# Fitting a minibinder to a bacterial DUF1643 protein

How can a small helical protein cover a surface where acids, bases, aromatic rings and polar backbone groups lie side by side? Nonpolar patches call for close packing, while each polar group shielded from water needs a new partner. This site on a bacterial DUF1643 domain-containing protein poses both problems to a 63-residue minibinder.

Target sequence: MAMVSEMESGAIFSEDRDYRYVLWRKWDSGFLFGEKDRGKVVAFHGLNPSTADERKNDPTVTRWIGYAKAWGFTAMFVVNLFGLRSTFPEGLYQALEHGKDPVGPENDRWIREISEKVALNVACWGVHGGFMDRGKAVREMVPGFHVLGLTREGFPKHPLRQRKDLKPVEWR

Starting binder: MKSYEKILAKAAKEAKTKEDAYELLVELAGPDVSEETFKEFEGKSDEEIKELAEKYFKKYKNR

Structure prediction before any mutation:
């Protein structure tokens, strides 16, 4: 098979693809997850997946790539508080109301595994992180988060429409 | 009432800049809000921004 000329990209979905547990992008040469790559990888922790997949970005993923490149990283992972794919936040609440688990059965395992493999974990999930206490739960899984900033209520800000020159700050 | 609705209702009433409104829209409707929606806030006065922010809060609260 011919080598793909694009940056290395992929995603891990559930079998029915209702959940996306991990997404990654790598824009330098070489294999992701190698020991030499550990210091060059960032993980962004969002609320839940939207439309991005193994190859297609959405606006949020595109903004995260921009931040990661500006900060000197060569690859990134995306994981989420909720694994359920939805283009709007109310979809998470509706899922639970109708008996569907918005987190996903493998989501916590992937959060733990990815967070230990990266040099930096950045939380960006917004006010909906209060739903099901997910923000609190994930913060306990990952001992050190940075943020782009906090909302007035203390939630990590979403990256869209923020200044492009922001740097990550420790989430005390 | 869901706990985030009280937070976002306060944010809508206190919005003063287009950046305040953009943050609100992303929280209400998700990250895939159209560029046309964001453009509605361009060139607006502070009072117009507040009116638009409250309009979108009501729209998305009723989904």
């Amino acid at each position: 098979m011919a080598m793909v000329s694009e940056m290395e990209s992929g995603a891990i979905f559930s079998e029915d693809r209702d959940y996306r547990y991990v997404l990654w992008r790598k824009w330098d040469s070489g294999f992701l997850f190698g020991e030499k790559d550990r210091g060059k990888v960032v993980a962004f922790h969002g609320l839940n997946p939207s439309t991005a997949d193994e190859r297609k970005n959405d606006p949020t993923v595109t903004r995260w790539i921009g931040y990661a490149k500006a900060w000197g990283f060569t690859a990134m992972f995306v994981v989420n508080l909720f694994g359920l794919r939805s283009t709007f936040p109310e979809g998470l609440y509706q899922a639970l109301e109708h008996g569907k688990d918005p987190v996903g059965p493998e989501n916590d395992r992937w959060i733990r595994e990815i967070s230990e493999k990266v040099a930096l974990n950045v939380a960006c999930w917004g006010v909906h992180g209060g739903f099901m206490d997910r923000g609190k739960a994930v913060r306990e899984m990952v001992p050190g988060f940075h943020v782009l900033g906090l909302t007035r209520e203390g939630f990590p800000k979403h990256p869209l429409r923020q200044r492009k020159d922001l740097k990550p700050v420790e989430w005390r | 009432m869901k706990s985030y609705e009280k937070i976002l209702a306060k944010a809508a009433k206190e919005a003063k800049t287009k950046e305040d409104a953009y943050e609100l829209l992303v929280e209400l409707a998700g990250p895939d809000v159209s560029e046309e929606t964001f453009k509605e806030f361009e060139g607006k006065s502070d009072e117009e921004i507040k009116e638009l922010a409250e309009k979108y809060f009501k729209k998305y609260k009723n989904r």

All structures and binding effects here are computed, not measured. Each design modifies the running best, initially the starting binder, and its changes carry forward only if predicted affinity increases.

## The N-terminus and the first two helices

Binder E14, in helix 1, forms a salt bridge with target R152. What does E14→K do? Predicted affinity decreases, and the binder cannot be placed reliably. Reversing the charge probably turns attraction to the arginine into repulsion.

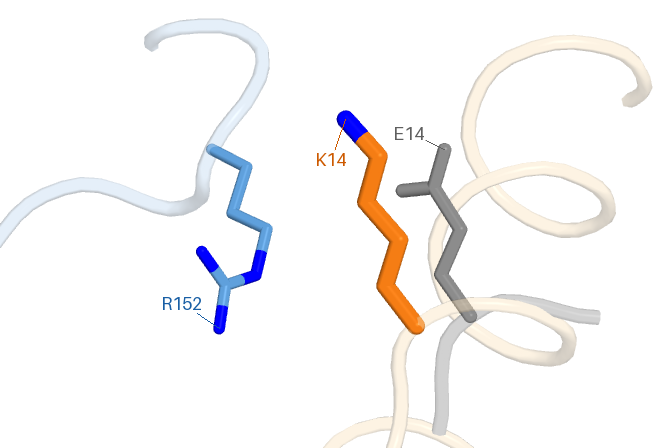
E14→K beside target R152, with the old side chain gray, the new one orange and the target blue. Only one of the repeated predictions is pictured each time, with dashes for its possible hydrogen bonds; some don't hold up in repeat predictions, and the text doesn't count them.

Binder S3, early in helix 1, has no consistent target partner. Does S3→E matter? Predicted affinity increases, making this the running best. E3 also lacks a steady contact, but binder E23 gains a salt bridge with target K157, and binder I7 meets target V127. Less favorably, binder E5 approaches the like-charged target E90. The benefit may be indirect, since glutamate often stabilizes the first turn of a helix.

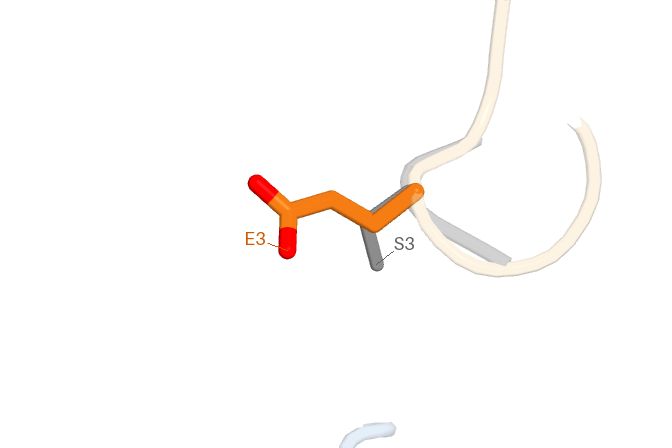
S3→E, with no target residue near enough to draw.

In helix 2, E27 rests against target G126 and V127, hydrogen-bonds to the V127 backbone, and uses its own backbone to bond with target H128. What follows from E27→D? The predicted effect is strongly negative, with no dependable bound arrangement. Aspartate keeps the charge but is one carbon shorter, so it may fail to reach the target backbone.

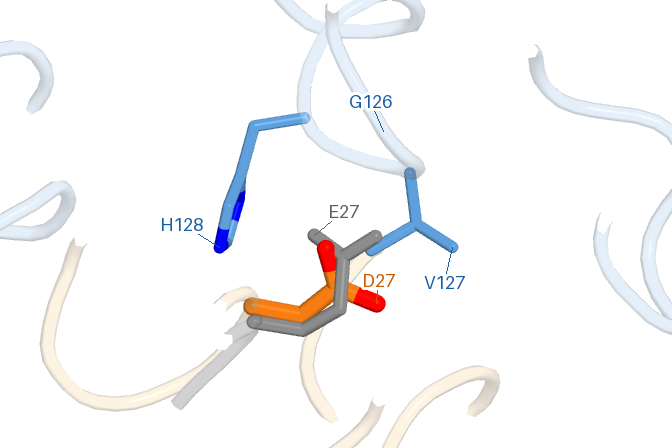
E27→D beside target G126, V127 and H128.

In helix 1, Y4 hydrogen-bonds to target E90 and lies against Y93 and H128; in helix 2, V26 touches target H158. How does Y4→L/V26→I fare? Predicted affinity decreases. L4 contacts target Y93, V127 and H128, and I26 reaches target H158 and L160, but the tyrosine's hydrogen bond is gone. Binder K2 and E23 also lose their bonds to target E90 and Q162, respectively, although binder E5 no longer sits near E90. The polar losses plausibly outweigh the added packing, but neither change is isolated.

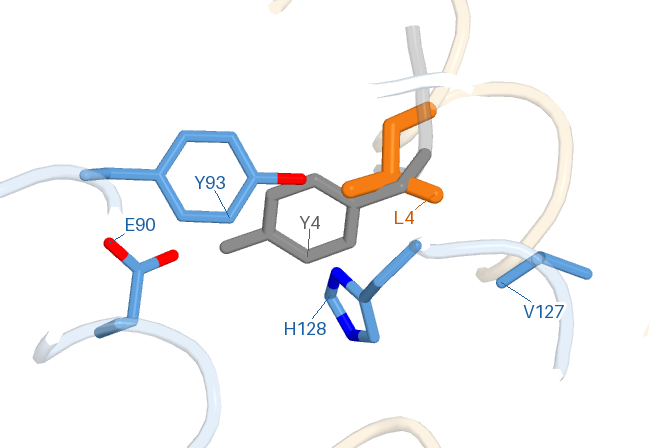
Y4→L among target E90, Y93, V127 and H128.

K2, in the binder's opening loop, pairs with target E90, while Y22 in helix 2 leans on target R161. What comes of K2→R/Y22→W? The predicted effect is positive, and both changes enter the running best. R2 forms salt bridges with target E90 and E97 and lies against Y93; W22 keeps the contact with target R161. Arginine's broad charged group may suit a pair of acids beside a ring, though this design alone cannot assign the credit.

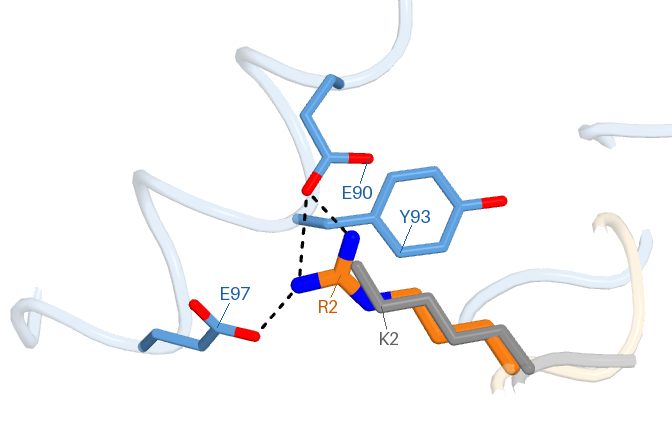
K2→R with target E90, Y93 and E97.

Binder E14 pairs with target R152. E23, in helix 2, packs and forms a salt bridge with target K157 and hydrogen-bonds to Q162. What happens with E14→M/E23→R? Predicted affinity decreases sharply, leaving the binder's position uncertain. Removing two acids and adding a positive charge probably mismatches this basic patch, though each change's share is unknown.

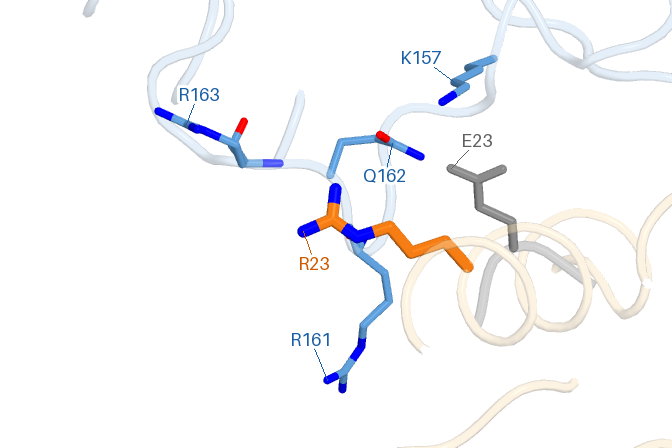
E23→R, overlaid on the earlier pose, near target K157, R161 and Q162.

Binder Y4 offers its hydroxyl to target E90 and its ring to Y93 and H128. What is the effect of Y4→F? It is predicted to be strongly negative, and no reliable complex emerges. Only the hydroxyl is removed, which points to the hydrogen bond as important. Leucine lacks it too, and the contacts do not explain why that earlier design suffers less.

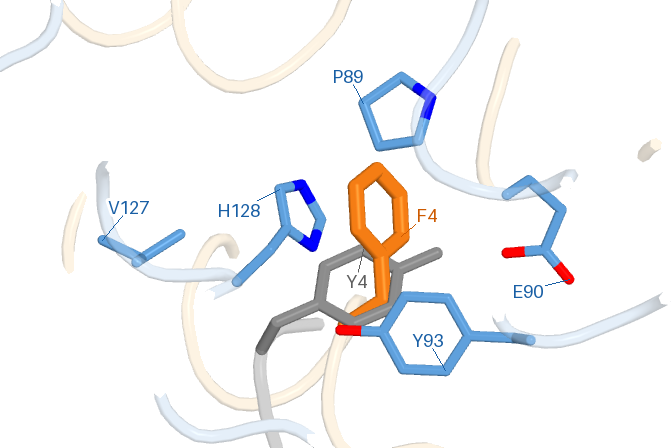
Y4→F, overlaid on the earlier pose, near target E90, Y93 and H128.

Binder Y4 and E27 both contact target H128 and hydrogen-bond to target E90 and V127, respectively. Where does Y4→N/E27→F lead? Predicted affinity decreases greatly, without a trustworthy pose. Asparagine is probably too short to replace tyrosine, and phenylalanine cannot reproduce glutamate's side-chain hydrogen bond. Either could be responsible.

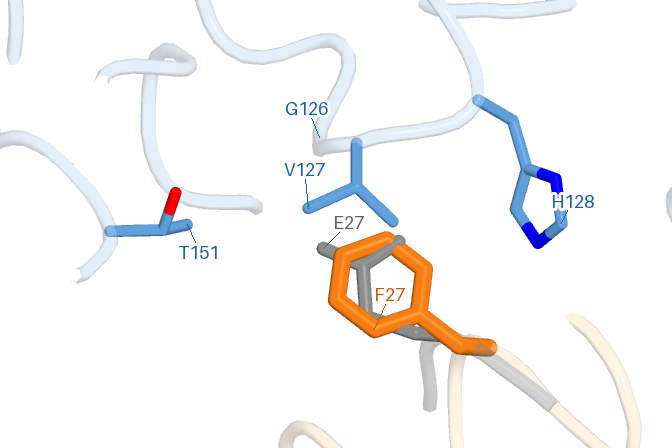
E27→F beside target G126, V127, H128 and T151.

## The margins of the helical face

D20, in helix 2, only grazes target R152. How does D20→W turn out? The predicted effect is large and negative, and the binding geometry is unresolved. So light a contact explains little, but the bulky ring may crowd the site, or the acid may help offset nearby positive charge.

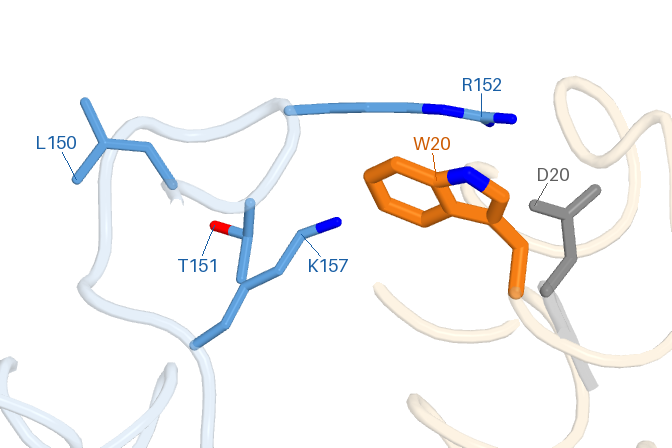
D20→W, overlaid on the earlier pose, near target L150, T151, R152 and K157.

I7, in helix 1, sits against target E153. What does I7→Y bring? A steep decrease in predicted affinity follows, with no convincing placement. A long aromatic side chain may not fit the space that isoleucine occupies.

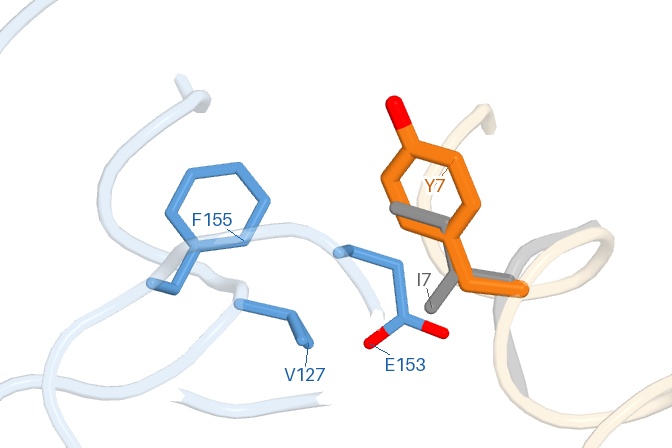
I7→Y with target V127, E153 and F155.

L28, in helix 2, brushes target P89. What about L28→Q? Predicted affinity decreases markedly, and the complex is poorly defined. The faint target contact does not account for this; leucine may instead support the binder's own fold in a way that polar glutamine cannot.

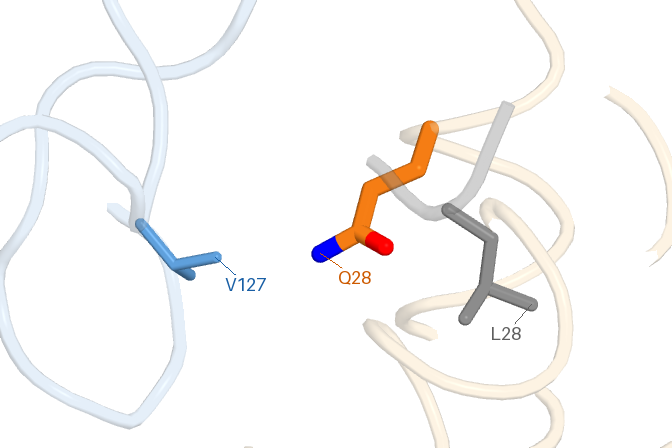
L28→Q, overlaid on the earlier pose, near target V127.

Binder W22 lies against target R161, while L28 skims target P89. How does W22→Q/L28→K compare? The predicted effect is strongly negative, with no settled pose. Losing the ring against arginine may contribute, as may another polar replacement for leucine, but their effects cannot be separated.

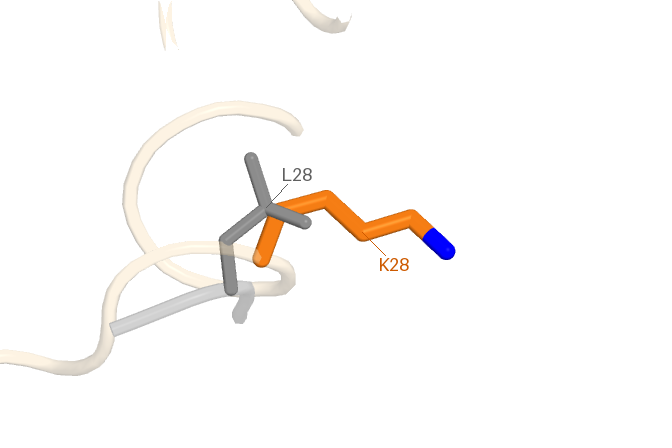
L28→K, with no target residue near enough to draw.

Binder I7 still contacts target E153. What results from I7→F? Predicted affinity decreases heavily, and the new contacts cannot be established. Since phenylalanine and tyrosine fare alike, the ring's size or shape is a likelier obstacle than the hydroxyl.

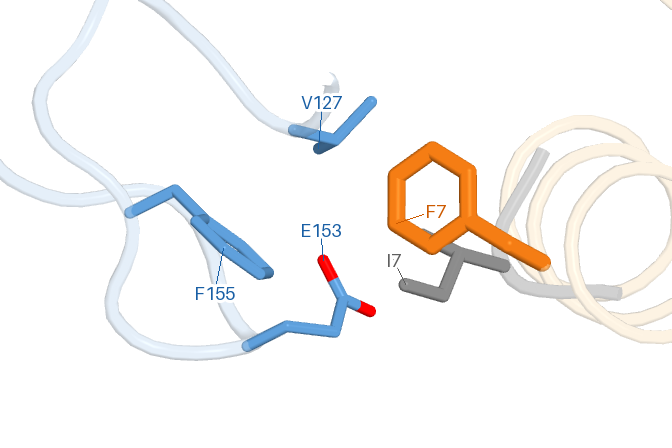
I7→F, overlaid on the earlier pose, near target V127, E153 and F155.

## Helices 2 and 3 and their connecting loop

A29, in helix 2, lightly touches target T87, F88 and P89; F38, in helix 3, rests on target R161. What does A29→R/F38→R do? The predicted effect is very negative, with no clear docking arrangement. One arginine may crowd alanine's small space, while the other may repel target R161.

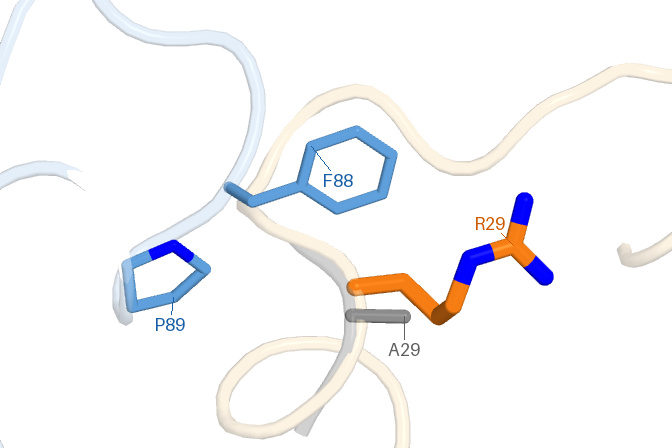
A29→R beside target F88 and P89.

P31, in the loop after helix 2, contacts target L160. How does P31→D fare? Predicted affinity increases greatly, and this design becomes the running best. D31 hydrogen-bonds to target S50 and makes a backbone-to-backbone hydrogen bond with target T87. Neighboring binder D32 now bonds to target T87 and nestles against T87 and F88. Replacing proline frees the backbone and supplies an amide hydrogen, which plausibly lets the loop fit despite the like charge of nearby target D58.

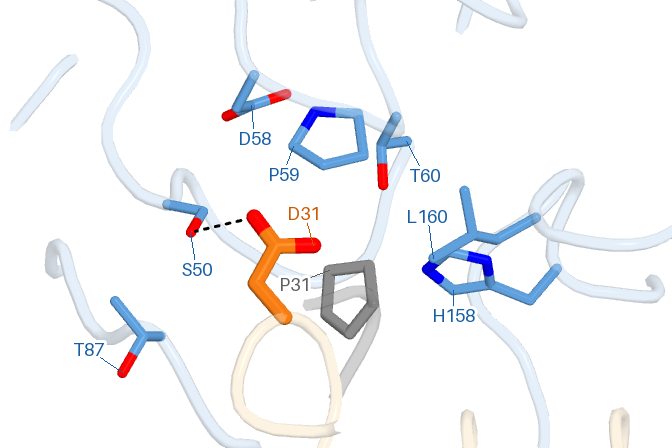
P31→D among target residues including S50, D58, T87 and L160.

In helix 2, L25 has no lasting target contact, while E27 engages target G126, V127 and H128. What follows from L25→I/E27→D? Predicted affinity decreases. I25 likewise finds no steady partner. D27 still touches target V127 and keeps the bond to H128, but loses G126 and the bond to the V127 backbone. Binder D31 gains packing with target S50 and a bond to target T60, while binder D32 loses its bond to target T87 and contact with F88. The shorter acid is the likelier cause, given its earlier result.

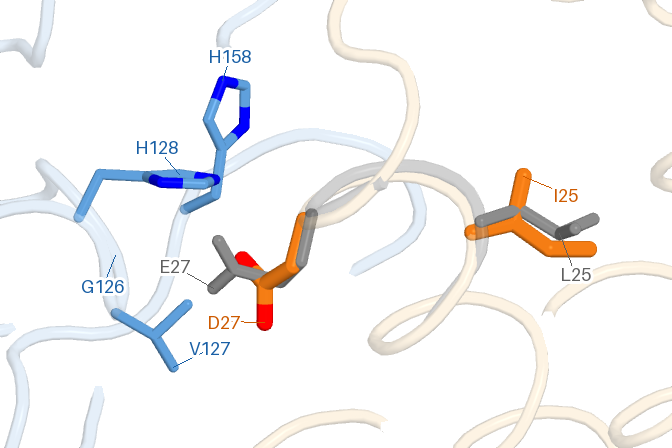
L25→I/E27→D with target G126, V127, H128 and H158.

Binder W22 leans on target R161. What happens on restoring tyrosine with W22→Y? Predicted affinity is essentially unchanged, so the running best keeps W22. Y22 makes the same contact, suggesting that either ring serves and that K2→R supplies the earlier paired gain.

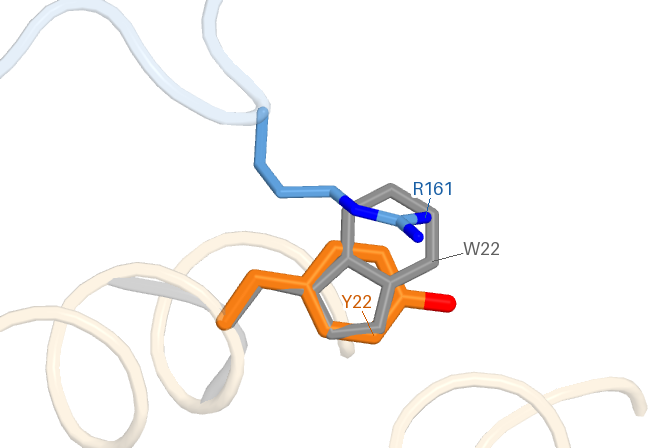
W22→Y against target R161.

Binder D20 now lacks a regular partner, and E27 still meets target G126, V127 and H128. What comes of D20→E/E27→D? The predicted effect is negative. E20 forms a salt bridge with target R152 and binder R63 touches target F88, but D27 again misses target G126 and the V127 backbone bond. The additions apparently do not make up for those losses.

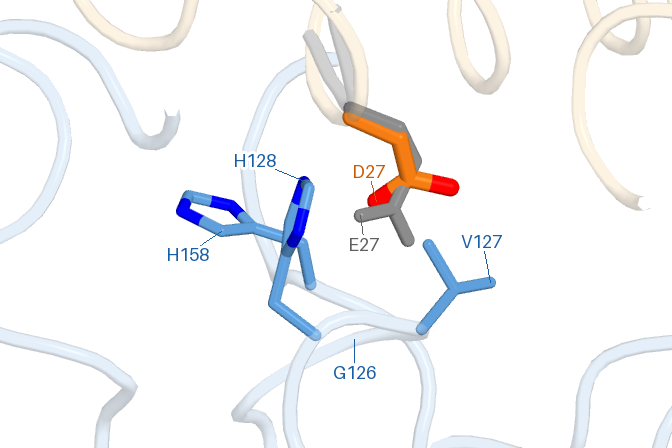
E27→D in the paired design, near target G126, V127, H128 and H158.

With D31 in the binder's loop and E27 bonded to the target V127 backbone, what does E27→D do alone? Predicted affinity decreases. D27 retains contact with target V127 and H128 but gives up that hydrogen bond and the G126 contact, even as binder D20 pairs with target R152. This supports reach as the key property at position 27. The penalty is milder than before P31→D, perhaps because the loop now helps hold the binder in place.

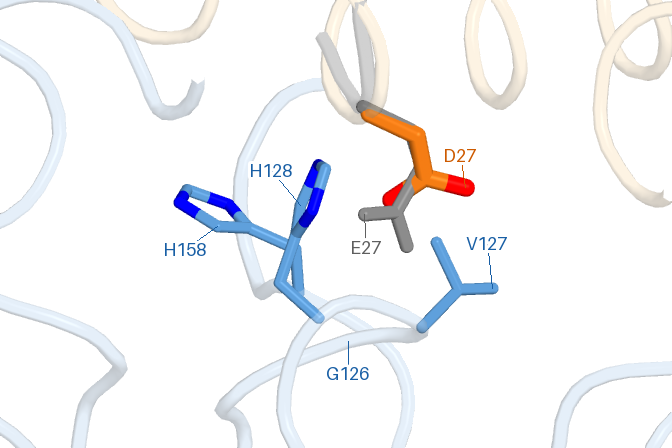
E27→D alone, near target G126, V127, H128 and H158.

## The whole interface

The best design overall carries K2→R/S3→E/Y22→W/P31→D. Its predicted affinity is far above that of the start, and its interface is modelled with confidence.

Final binder: MREYEKILAKAAKEAKTKEDAWELLVELAGDDVSEETFKEFEGKSDEEIKELAEKYFKKYKNR

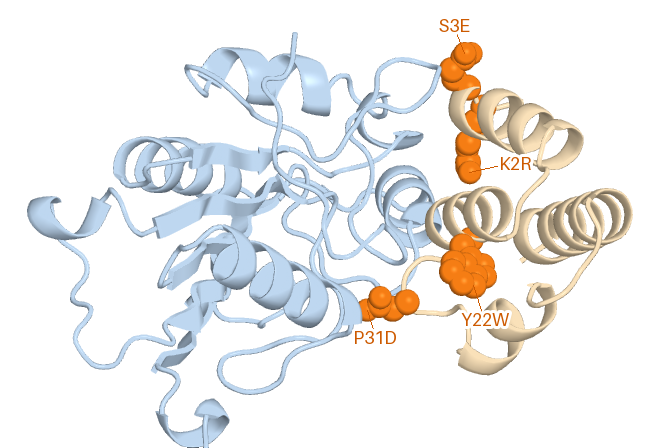
The final complex, with the target pale blue, the binder pale orange and side chains that differ from the start as orange spheres.

At the binder's N-terminal end, the predictions favor tyrosine at position 4 and probably arginine at 2, both facing target E90 and Y93, with glutamate at 3 helping indirectly. They favor glutamate at 27, long enough to reach the target V127 backbone, and aspartate over proline at 31, beside target S50 and T87. Acids at binder positions 14 and 23 complement target R152 and K157. Target R161 is met by either tryptophan or tyrosine at 22, together with binder F38 and the untested E35.

The predictions argue against shortening binder E27, removing the Y4 hydroxyl, placing positive charges opposite the target's basic residues, putting aromatic rings at 7 or 20, or making position 28 polar. Even positions with little target contact can strongly affect predicted affinity.